# An antibody Fv against Nanoarchaeum equitans NEQ431

The starting design is an antibody Fv that sits against the UPF0215 protein NEQ431 of Nanoarchaeum equitans, mainly through CDR-H3 and the light-chain loops.

Starting design: VH: QVQLQESGPGLVKPSETLSLTCTVSGGSISDYYVHWVRQAPGKGLEWLGVIYYSGSTDYNTPFTSRLTISVDTSKNQFSLKLSSVTAADTAVYYCARDETTKEYGSGYTWEGYFDYWGQGTLVTVSS VL: EIVLTQSPDFQSVTPKEKVTITCRASQSIGSYIHWYQQKPDQSPKLLIKYASESFSGIPSRFSGSGSGTDFTLTINSLEAEDAATYYCQQSDSWPYTFGQGTKLEIK

Target: MKKFARFIGIDDGYFVRNVHKKTKLIGAITKHTILDGVLSREITIDGDDVSEKIIDMIKNSNHYYQIRGIILYGITFAGFNIADVELIYKNLGLPIIIVMERPPKDIFYKAIEKYKPNGIELIKKAGPIYKTKTPFGYTYYQVYGIDKDTASNIINNLAIVSKIPEPARVAHMIARGVTKGDSSKPRAGGDSNPGPAG

In silico complex, binder last:
């Protein structure tokens, strides 16, 4: 991987269902592992707008032509707002790597079937889940528009403090910082899990 | 600092409805999912169900016709009702916390383990 | 529904010995298994999460391993306070299920 290649990591912020209708969507642009820019939009909790917001955020940025890939922190955002990797790739021409710390549980697929059934096809578009060994444990990932071995190399080059690559890790920290006021992991709690989408 | 406390009648007559409340302190229940688990005297642990903050539920199969779990986020309270009870429903009833995680991106997963448990309340079904 | 079968059901053990408790799932659950300790008249206490990750504040003598269908809880040097019933629990699929329990007693 080129030392100075730019990637954008994407994650959403903290929210409480039945209190908030929207949360932040954060893009963290890194030059290798050094933060080079931050982009933001709002997305609808359990909505259908995350793919459009990712496309708009990147395409209308000063960084668009310098970004070499998109690293999504999971395929779901703000609950059951599910990224359409095919649509994103078609509109941006950028490879997509979806990273996660653990493979999804059967319960996750059942919840999508029950509460967001049109999301099943979006998840299928992202293809099989691969794993790669990092110094911090196994990272699980999916790819779109890039082969799995190239994606594995990118993950390993960008995973310097955790098994989650820096662009996604930093996007997570910023998203949490601006929505909850503190980017630190909670001592006793986490973000609310979604129930059924209304 | 998070604490869960079960409350409700300790004795319920057969065919009546068992009704329990779980009160959460030291945090907001909108940040957590609370499950109900029971343990018959001298027996193992049995998962009863969970409620999503939206009010939707997942129940263990034997209980789908008798069990109602609800949440009142303004009072930090979860409630359990089990109708048409028999002696087989005599058990210690626990509420237990299952918190959210961002390990699958935005975190529409939950941990799946119970890090905090209430002290439990014994409910005896007897005439 | 996923059935978790623990072995043994009961074991009488001597302090300082190594104790191994197994949990077998009726189908693959990845690493979505968790281990609890329950002493008489107490609530369960989480020991190990995700098959092998020690929970905060748990003594290092407790460890877990396994993936797929076969899981093990190990107590490397048993102490008297470890006399308790131990349960495995899976979180891959609804309903969550527990193993039947393993009771450890001190000789």
């Amino acid at each position: 991987m080129k030392k100075f290649a730019r990637f954008i990591g994407i994650d959403d912020g903290y929210f409480v269902r039945n209190v908030h209708k929207k949360t932040k969507l954060i893009g963290a642009i890194t030059k290798h592992t050094i933060l080079d820019g931050v982009l933001s939009r709002e997305i609808t909790i359990d909505g259908d707008d995350v793919s459009e917001k990712i496309i708009d955020m990147i395409k209308n940025s000063n960084h668009y032509y310098q970004i070499r890939g998109i690293i999504l922190y999971g395929i779901t955002f703000a609950g059951f707002n599910i990224a359409d990797v095919e649509l994103i790739y078609k509109n941006l021409g950028l490879p997509i790597i979806i990273v996660m710390e653990r493979p999804p549980k059967d319960i996750f697929y059942k919840a999508i079937e029950k509460y967001k059934p049109n999301g099943i096809e979006l998840i299928k578009k992202a293809g099989p889940i691969y794993k790669t060994k990092t110094p911090f444990g196994y990272t699980y990932y999916q790819v779109y528009g890039i082969d799995k071995d190239t994606a594995s190399n990118i993950i390993n080059n960008l995973a310097i403090v955790s098994k989650i690559p820096e662009p996604a890790r930093v996007a997570h920290m910023i998203a949490r910082g601006v929505t909850k006021g503190d980017s630190s992991k909670p001592r006793a709690g986490g973000d609310s899990n979604p129930g059924p989408a209304g | 600092q998070v604490q869960l406390q079960e409350s409700g009648p300790g004795l319920v007559k057969p065919s009546e409805t068992l009704s329990l409340t779980c009160t959460v302190s030291g945090g907001s229940i909108s940040d957590y999912y609370v499950h109900w688990v029971r343990q018959a005297p001298g027996k193992g642990l049995e998962w009863l169900g969970v409620i999503y903050y939206s009010g939707s539920t997942d129940y263990n199969t034997p209980f789908t016709s008798r069990l109602t779990i609800s949440v009142d986020t303004s009072k930090n309270q979860f409630s359990l009702k089990l109708s048409s009870v028999t002696a087989a429903d005599t058990a210690v009833y626990y509420c237990a916390r299952d918190e959210t995680t961002k390990e699958y991106g935005s975190g529409y997963t939950w941990e799946g383990y119970f890090d905090y448990w209430g002290q439990g309340t014994l409910v005896t079904v007897s005439s | 529904e996923i059935v978790l079968t623990q072995s043994p059901d009961f074991q009488s053990v001597t302090p300082k010995e190594k104790v191994t408790i197994t949990c077998r799932a009726s189908q693959s659950i990845g690493s979505y298994i968790h281990w609890y300790q329950q002493k008489p008249d107490q609530s369960p206490k989480l020991l190990i999460k995700y098959a092998s990750e020690s929970f905060s504040g748990i003594p290092s003598r407790f460890s877990g391993s396994g993936s797929g269908t076969d899981f093990t809880l190990t107590i490397n040097s048993l102490e008297a306070e470890d006399a308790a019933t131990y349960y495995c629990q899976q979180s891959d699929s609804w309903p969550y299920t527990f193993g039947q329990g393993t009771k450890l007693e001190i000789k």

Numbering is sequential along each chain. All structures and effects come from computational prediction, and none is measured.

In CDR-H3, heavy-chain K102 forms a salt bridge with target D12, while heavy-chain Y104 lies among target I75, M100, P104 and F108. Light-chain Y32, Y50 and E53 gather around target R102, and light-chain W94 and Y96 join heavy-chain W110 against target I107.

## CDR-H3 and the neighbouring heavy-chain loops

The first mutant, G to H at heavy-chain position 107, ranks about level with the starting design. Glycine has no steady contact, whereas histidine hydrogen-bonds to target D11, D12 and S192 and rests against Y73 and H172. The pose shifts and heavy-chain Y108 leaves target F80, so losses elsewhere may offset these gains. The starting design remains the current lead.

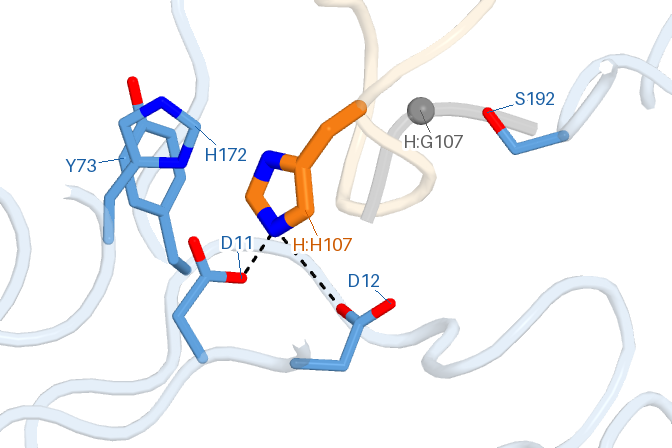
G to H at heavy-chain position 107, with the old residue gray, the new one orange, and target D11, D12, Y73, H172 and S192 blue. Each close-up shows one of several predicted models, with close polar atoms joined by dashes; the discussion ignores those that don't recur across predictions.

S to E at heavy-chain position 56 is predicted to bind better and becomes the current lead. Serine grazes target Y115, and glutamate has no lasting partner. Heavy-chain Y53 moves from target R17 to V16 as the pose shifts, but the contacts do not explain the gain.

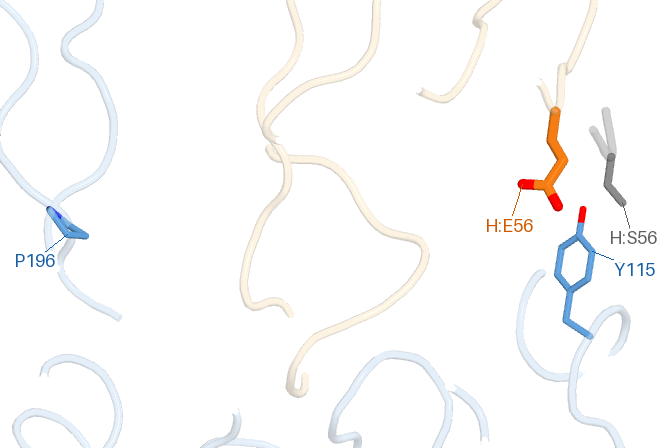
S to E at heavy-chain position 56, with target Y115 and P196.

Y to W at heavy-chain position 53 leaves the ranking essentially unchanged and is not kept. Either ring lies against target V16, suggesting that the larger one adds little.

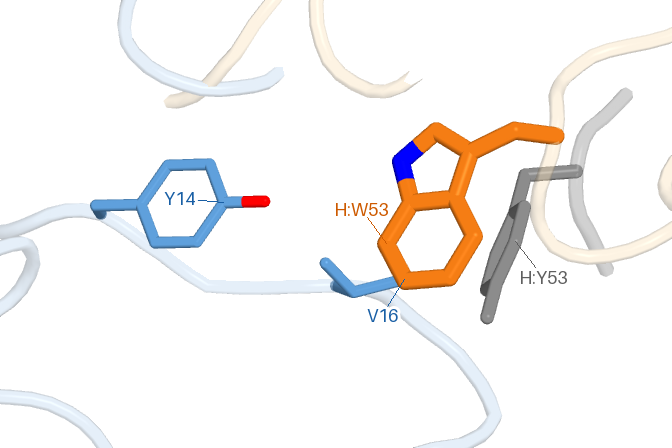
Y to W at heavy-chain position 53, with target Y14 and V16.

The next mutant combines four heavy-chain substitutions: S to T at position 30, E to D at 56, Y to W at 108 and W to F at 110. It ranks higher, and all four are carried forward. Heavy-chain D56 brushes target Y115, while the others keep their target partners: Y14 and V16 for position 30, R17, F80 and Y115 for 108, and K105 and I107 for 110. The resized rings may fit those surfaces more closely, but no substitution can be credited alone.

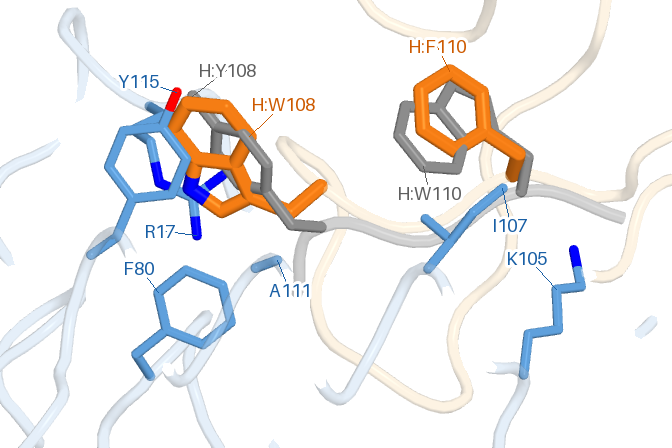
Y to W at heavy-chain position 108 and W to F at 110, with target R17, F80, K105, I107 and Y115.

## Heavy-chain position 100 and the CDR-L3 edge

With S to T at heavy-chain position 54 and T to E at 100, predicted binding is much the same, and the current lead stands. Position 54 stays in faint contact around target N18. Position 100 exchanges a glancing contact with target K185 for a salt bridge to R17, an ion pair that may only repay the cost of shedding water.

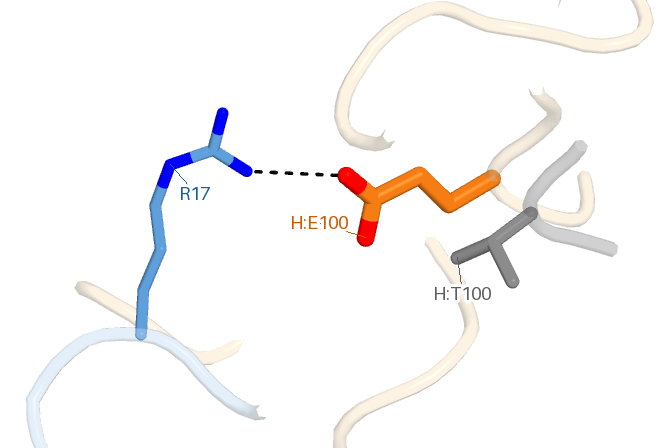
T to E at heavy-chain position 100, with target R17.

Another mutant carries Y to W at heavy-chain position 53, T to E at 100 and T to I at 109, plus D to N at light-chain position 92. It also ranks level and is set aside. The bridge to target R17 recurs, and isoleucine reaches target F108 where threonine has no steady partner. However, heavy-chain W53 only skims target V16, and heavy-chain F110 loses its packing against target I107.

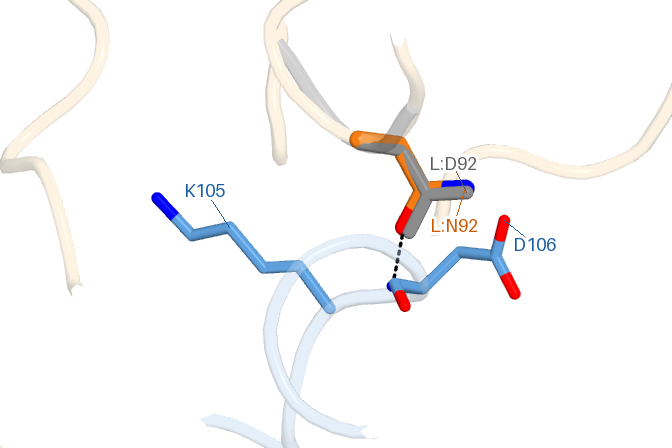
D to N at light-chain position 92, with target K105 and D106.

Pairing just T to E at heavy-chain position 100 with D to N at light-chain position 92 gives a comparable predicted binder, again not kept. The glutamate bridges to target R17 and R187, but salt bridges from heavy-chain D31 to target K180 and from heavy-chain K102 to target D11 disappear.

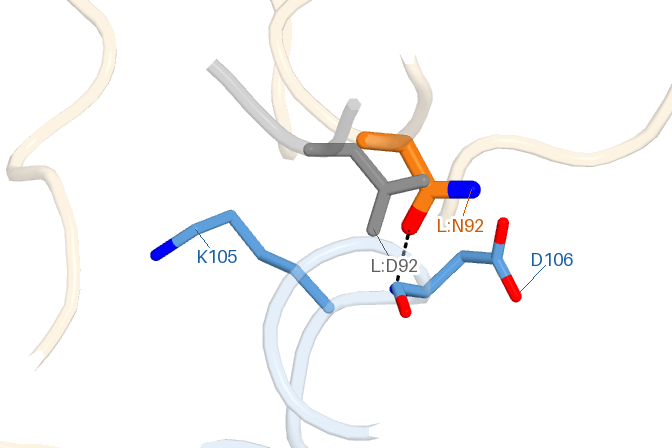
D to N at light-chain position 92, beside target K105 and D106.

Alone, D to N at light-chain position 92 makes no appreciable difference to the ranking, and the current lead stays. Both residues hydrogen-bond to the backbone of target D106 and I107, largely through their own main chain, which probably makes the charge dispensable.

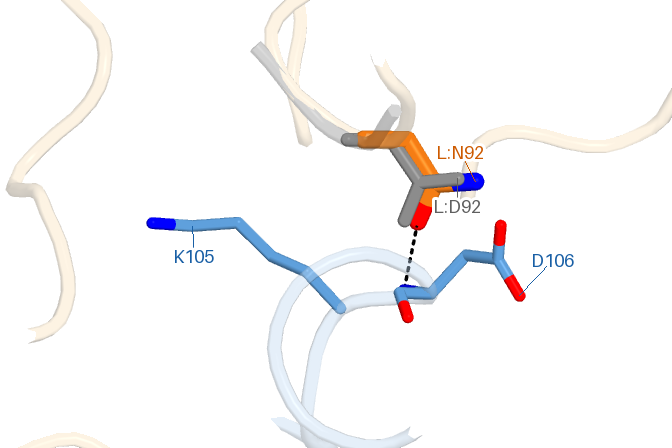
Target K105 and D106 beside D to N at light-chain position 92.

V to Y at heavy-chain position 50, with T to E at 100, ranks slightly lower and is dropped. Neither residue at position 50 steadily touches the target. The glutamate again pairs with target R17, but the shifted pose loses packing against target V16 and the bridge to K180, which may account for the small decline.

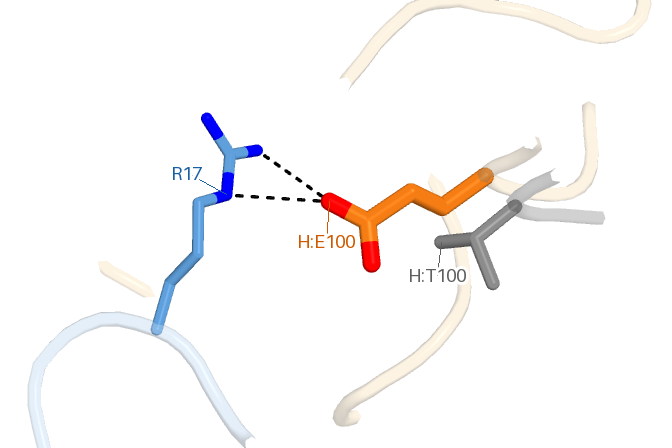
Target R17 beside T to E at heavy-chain position 100.

The following mutant joins V to Y at heavy-chain position 50, S to T at 54, T to E at 100 and T to I at 109 with D to N at light-chain position 92. It is predicted to bind slightly better and becomes the current lead. Heavy-chain I109 gains a nonpolar contact with target F108, and heavy-chain Y53 adds a hydrogen bond to the backbone of target R17. The other substituted positions change their contacts little, with heavy-chain E100 merely grazing target K185. Each substitution has already appeared in a mutant that brings no gain, so the benefit may depend on the combination.

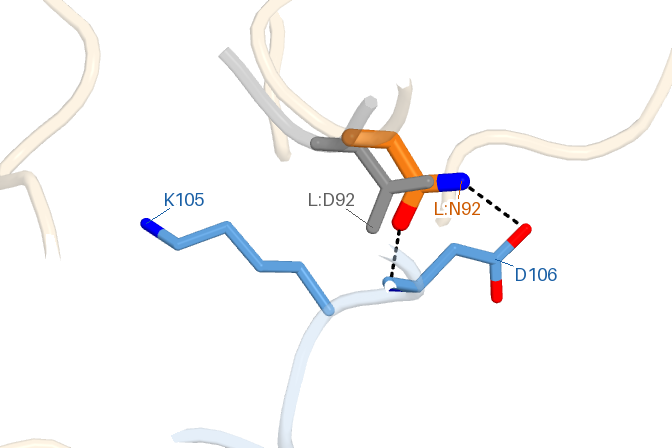
D to N at light-chain position 92, shown with target K105 and D106.

## The central CDR-H3 contacts and their surroundings

T to Q at heavy-chain position 101, together with Y to F at light-chain position 96, gives a poorer predicted binder and is discarded. Unlike threonine, glutamine hydrogen-bonds to the backbone of target R187, while phenylalanine retains tyrosine's contact with target I107. Heavy-chain K102 leaves target Y73, and heavy-chain E103 loses its hydrogen bond to the target K105 backbone. These losses may outweigh the new bond.

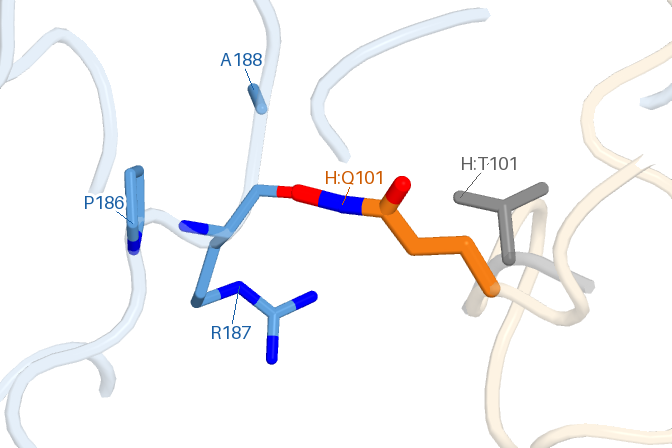
T to Q at heavy-chain position 101, with target P186, R187 and A188.

W to F at heavy-chain position 108 and N to Y at light-chain position 92 together rank alongside the current lead without replacing it. The smaller heavy-chain ring moves from target R17, F80 and Y115 to K105, I107 and F108. The tyrosine preserves the main-chain bonds and leans on target K105 and D106, while heavy-chain E103 loses its hold on K105, apparently an even exchange.

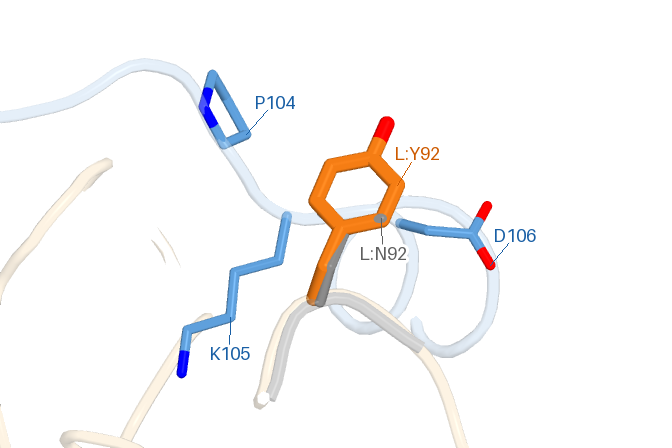
N to Y at light-chain position 92, with target P104, K105 and D106.

G to Y at heavy-chain position 105 is predicted to bind worse and is not kept. Glycine lightly touches target D12, Y73, G74 and T76, whereas tyrosine lies against T76, P104 and F108. The pose shifts, separating heavy-chain T30, D31 and K102 from their respective contacts with target Y14, K180 and Y73. Glycine's small size or flexibility probably helps the loop settle.

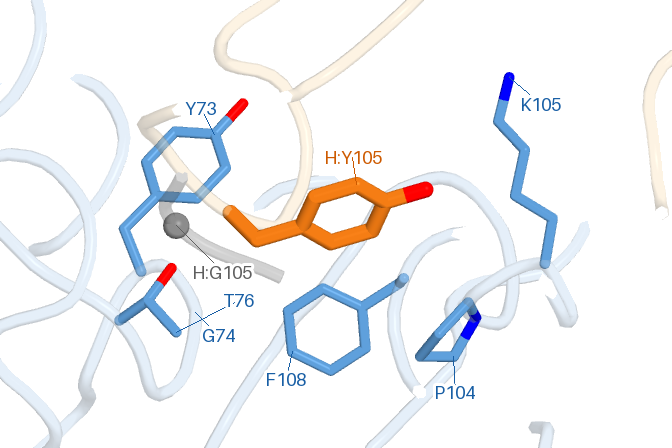
G to Y at heavy-chain position 105, with target Y73, G74, T76, P104 and F108.

A mutant with T to S at heavy-chain position 30, Y to W at 53 and T to S at 54 ranks about the same, leaving the current lead in place. Neither serine keeps a steady contact, and the ring moves from target V16 to N18. Bridges to target D11, D12 and K180 vanish, perhaps compensated by heavy-chain D56 engaging target K114 and Y115.

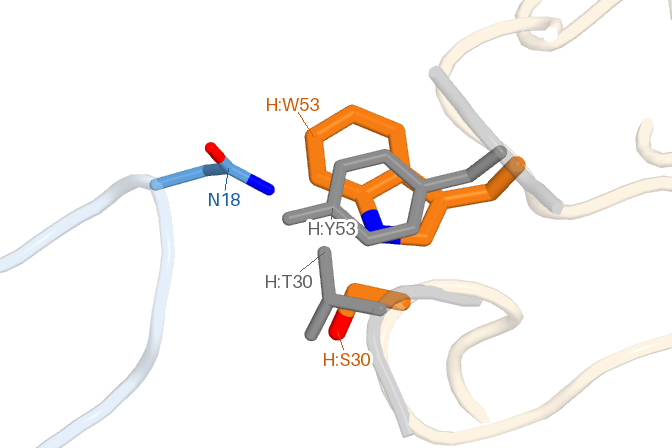
Y to W at heavy-chain position 53 and T to S at 30, with target N18 and the old binder overlaid on the new pose.

T to V at heavy-chain position 101, with Y to F at light-chain position 96, ranks lower. Valine gains contacts along target G190 to N193, but phenylalanine scarcely reaches target I107, and heavy-chain K102 loses target D11, D12 and Y73. Both mutants at position 101 share the light-chain substitution, so the two sites' effects cannot be separated.

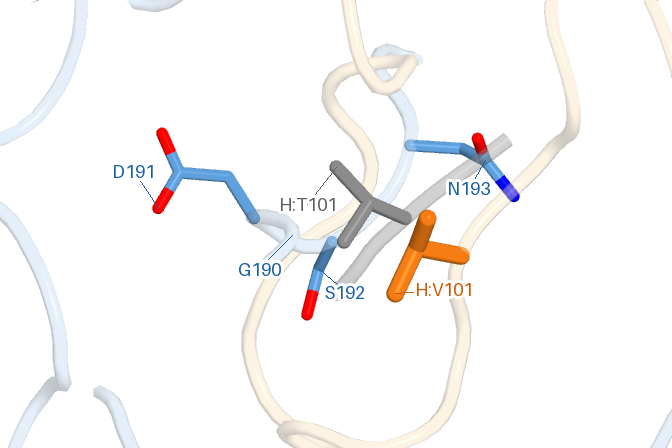
T to V at heavy-chain position 101, with target G190, D191, S192 and N193.

## The interface as a whole

The best design carries heavy-chain T30, Y50, T54, D56, E100, W108, I109 and F110 with light-chain N92. It ranks far higher than the start, and its interface is predicted with confidence.

Final design: VH: QVQLQESGPGLVKPSETLSLTCTVSGGSITDYYVHWVRQAPGKGLEWLGYIYYTGDTDYNTPFTSRLTISVDTSKNQFSLKLSSVTAADTAVYYCARDEETKEYGSGWIFEGYFDYWGQGTLVTVSS VL: EIVLTQSPDFQSVTPKEKVTITCRASQSIGSYIHWYQQKPDQSPKLLIKYASESFSGIPSRFSGSGSGTDFTLTINSLEAEDAATYYCQQSNSWPYTFGQGTKLEIK

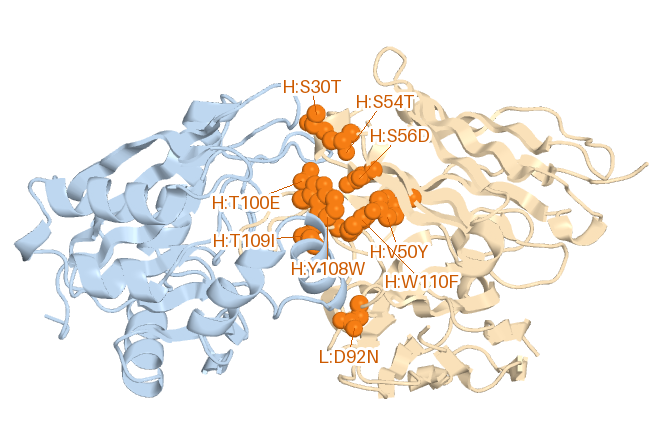
The final complex, with the target pale blue, the binder pale orange and side chains that differ from the start as orange spheres.

The predictions favor a CDR-H3 that combines charge pairing with nonpolar packing. Heavy-chain K102 meets target D11 and D12, heavy-chain E103 meets target K105, and heavy-chain Y104 lies among target I75, M100 and F108, although no mutant tests these positions directly. Aromatic residues at heavy-chain positions 108 and 110 cover target F80, Y115 and I107, with isoleucine at 109 against target F108. Alongside them, heavy-chain T30 and Y53 hold target V16, and light-chain aromatics flank target R102 and I107. Light-chain position 92 bonds mainly through its backbone and appears to accept D, N or Y.

The predictions disfavor replacing heavy-chain G105 with a bulky ring, or changing heavy-chain T101 together with light-chain Y96. They also give little reason to add a peripheral contact when the resulting pose sacrifices established ones.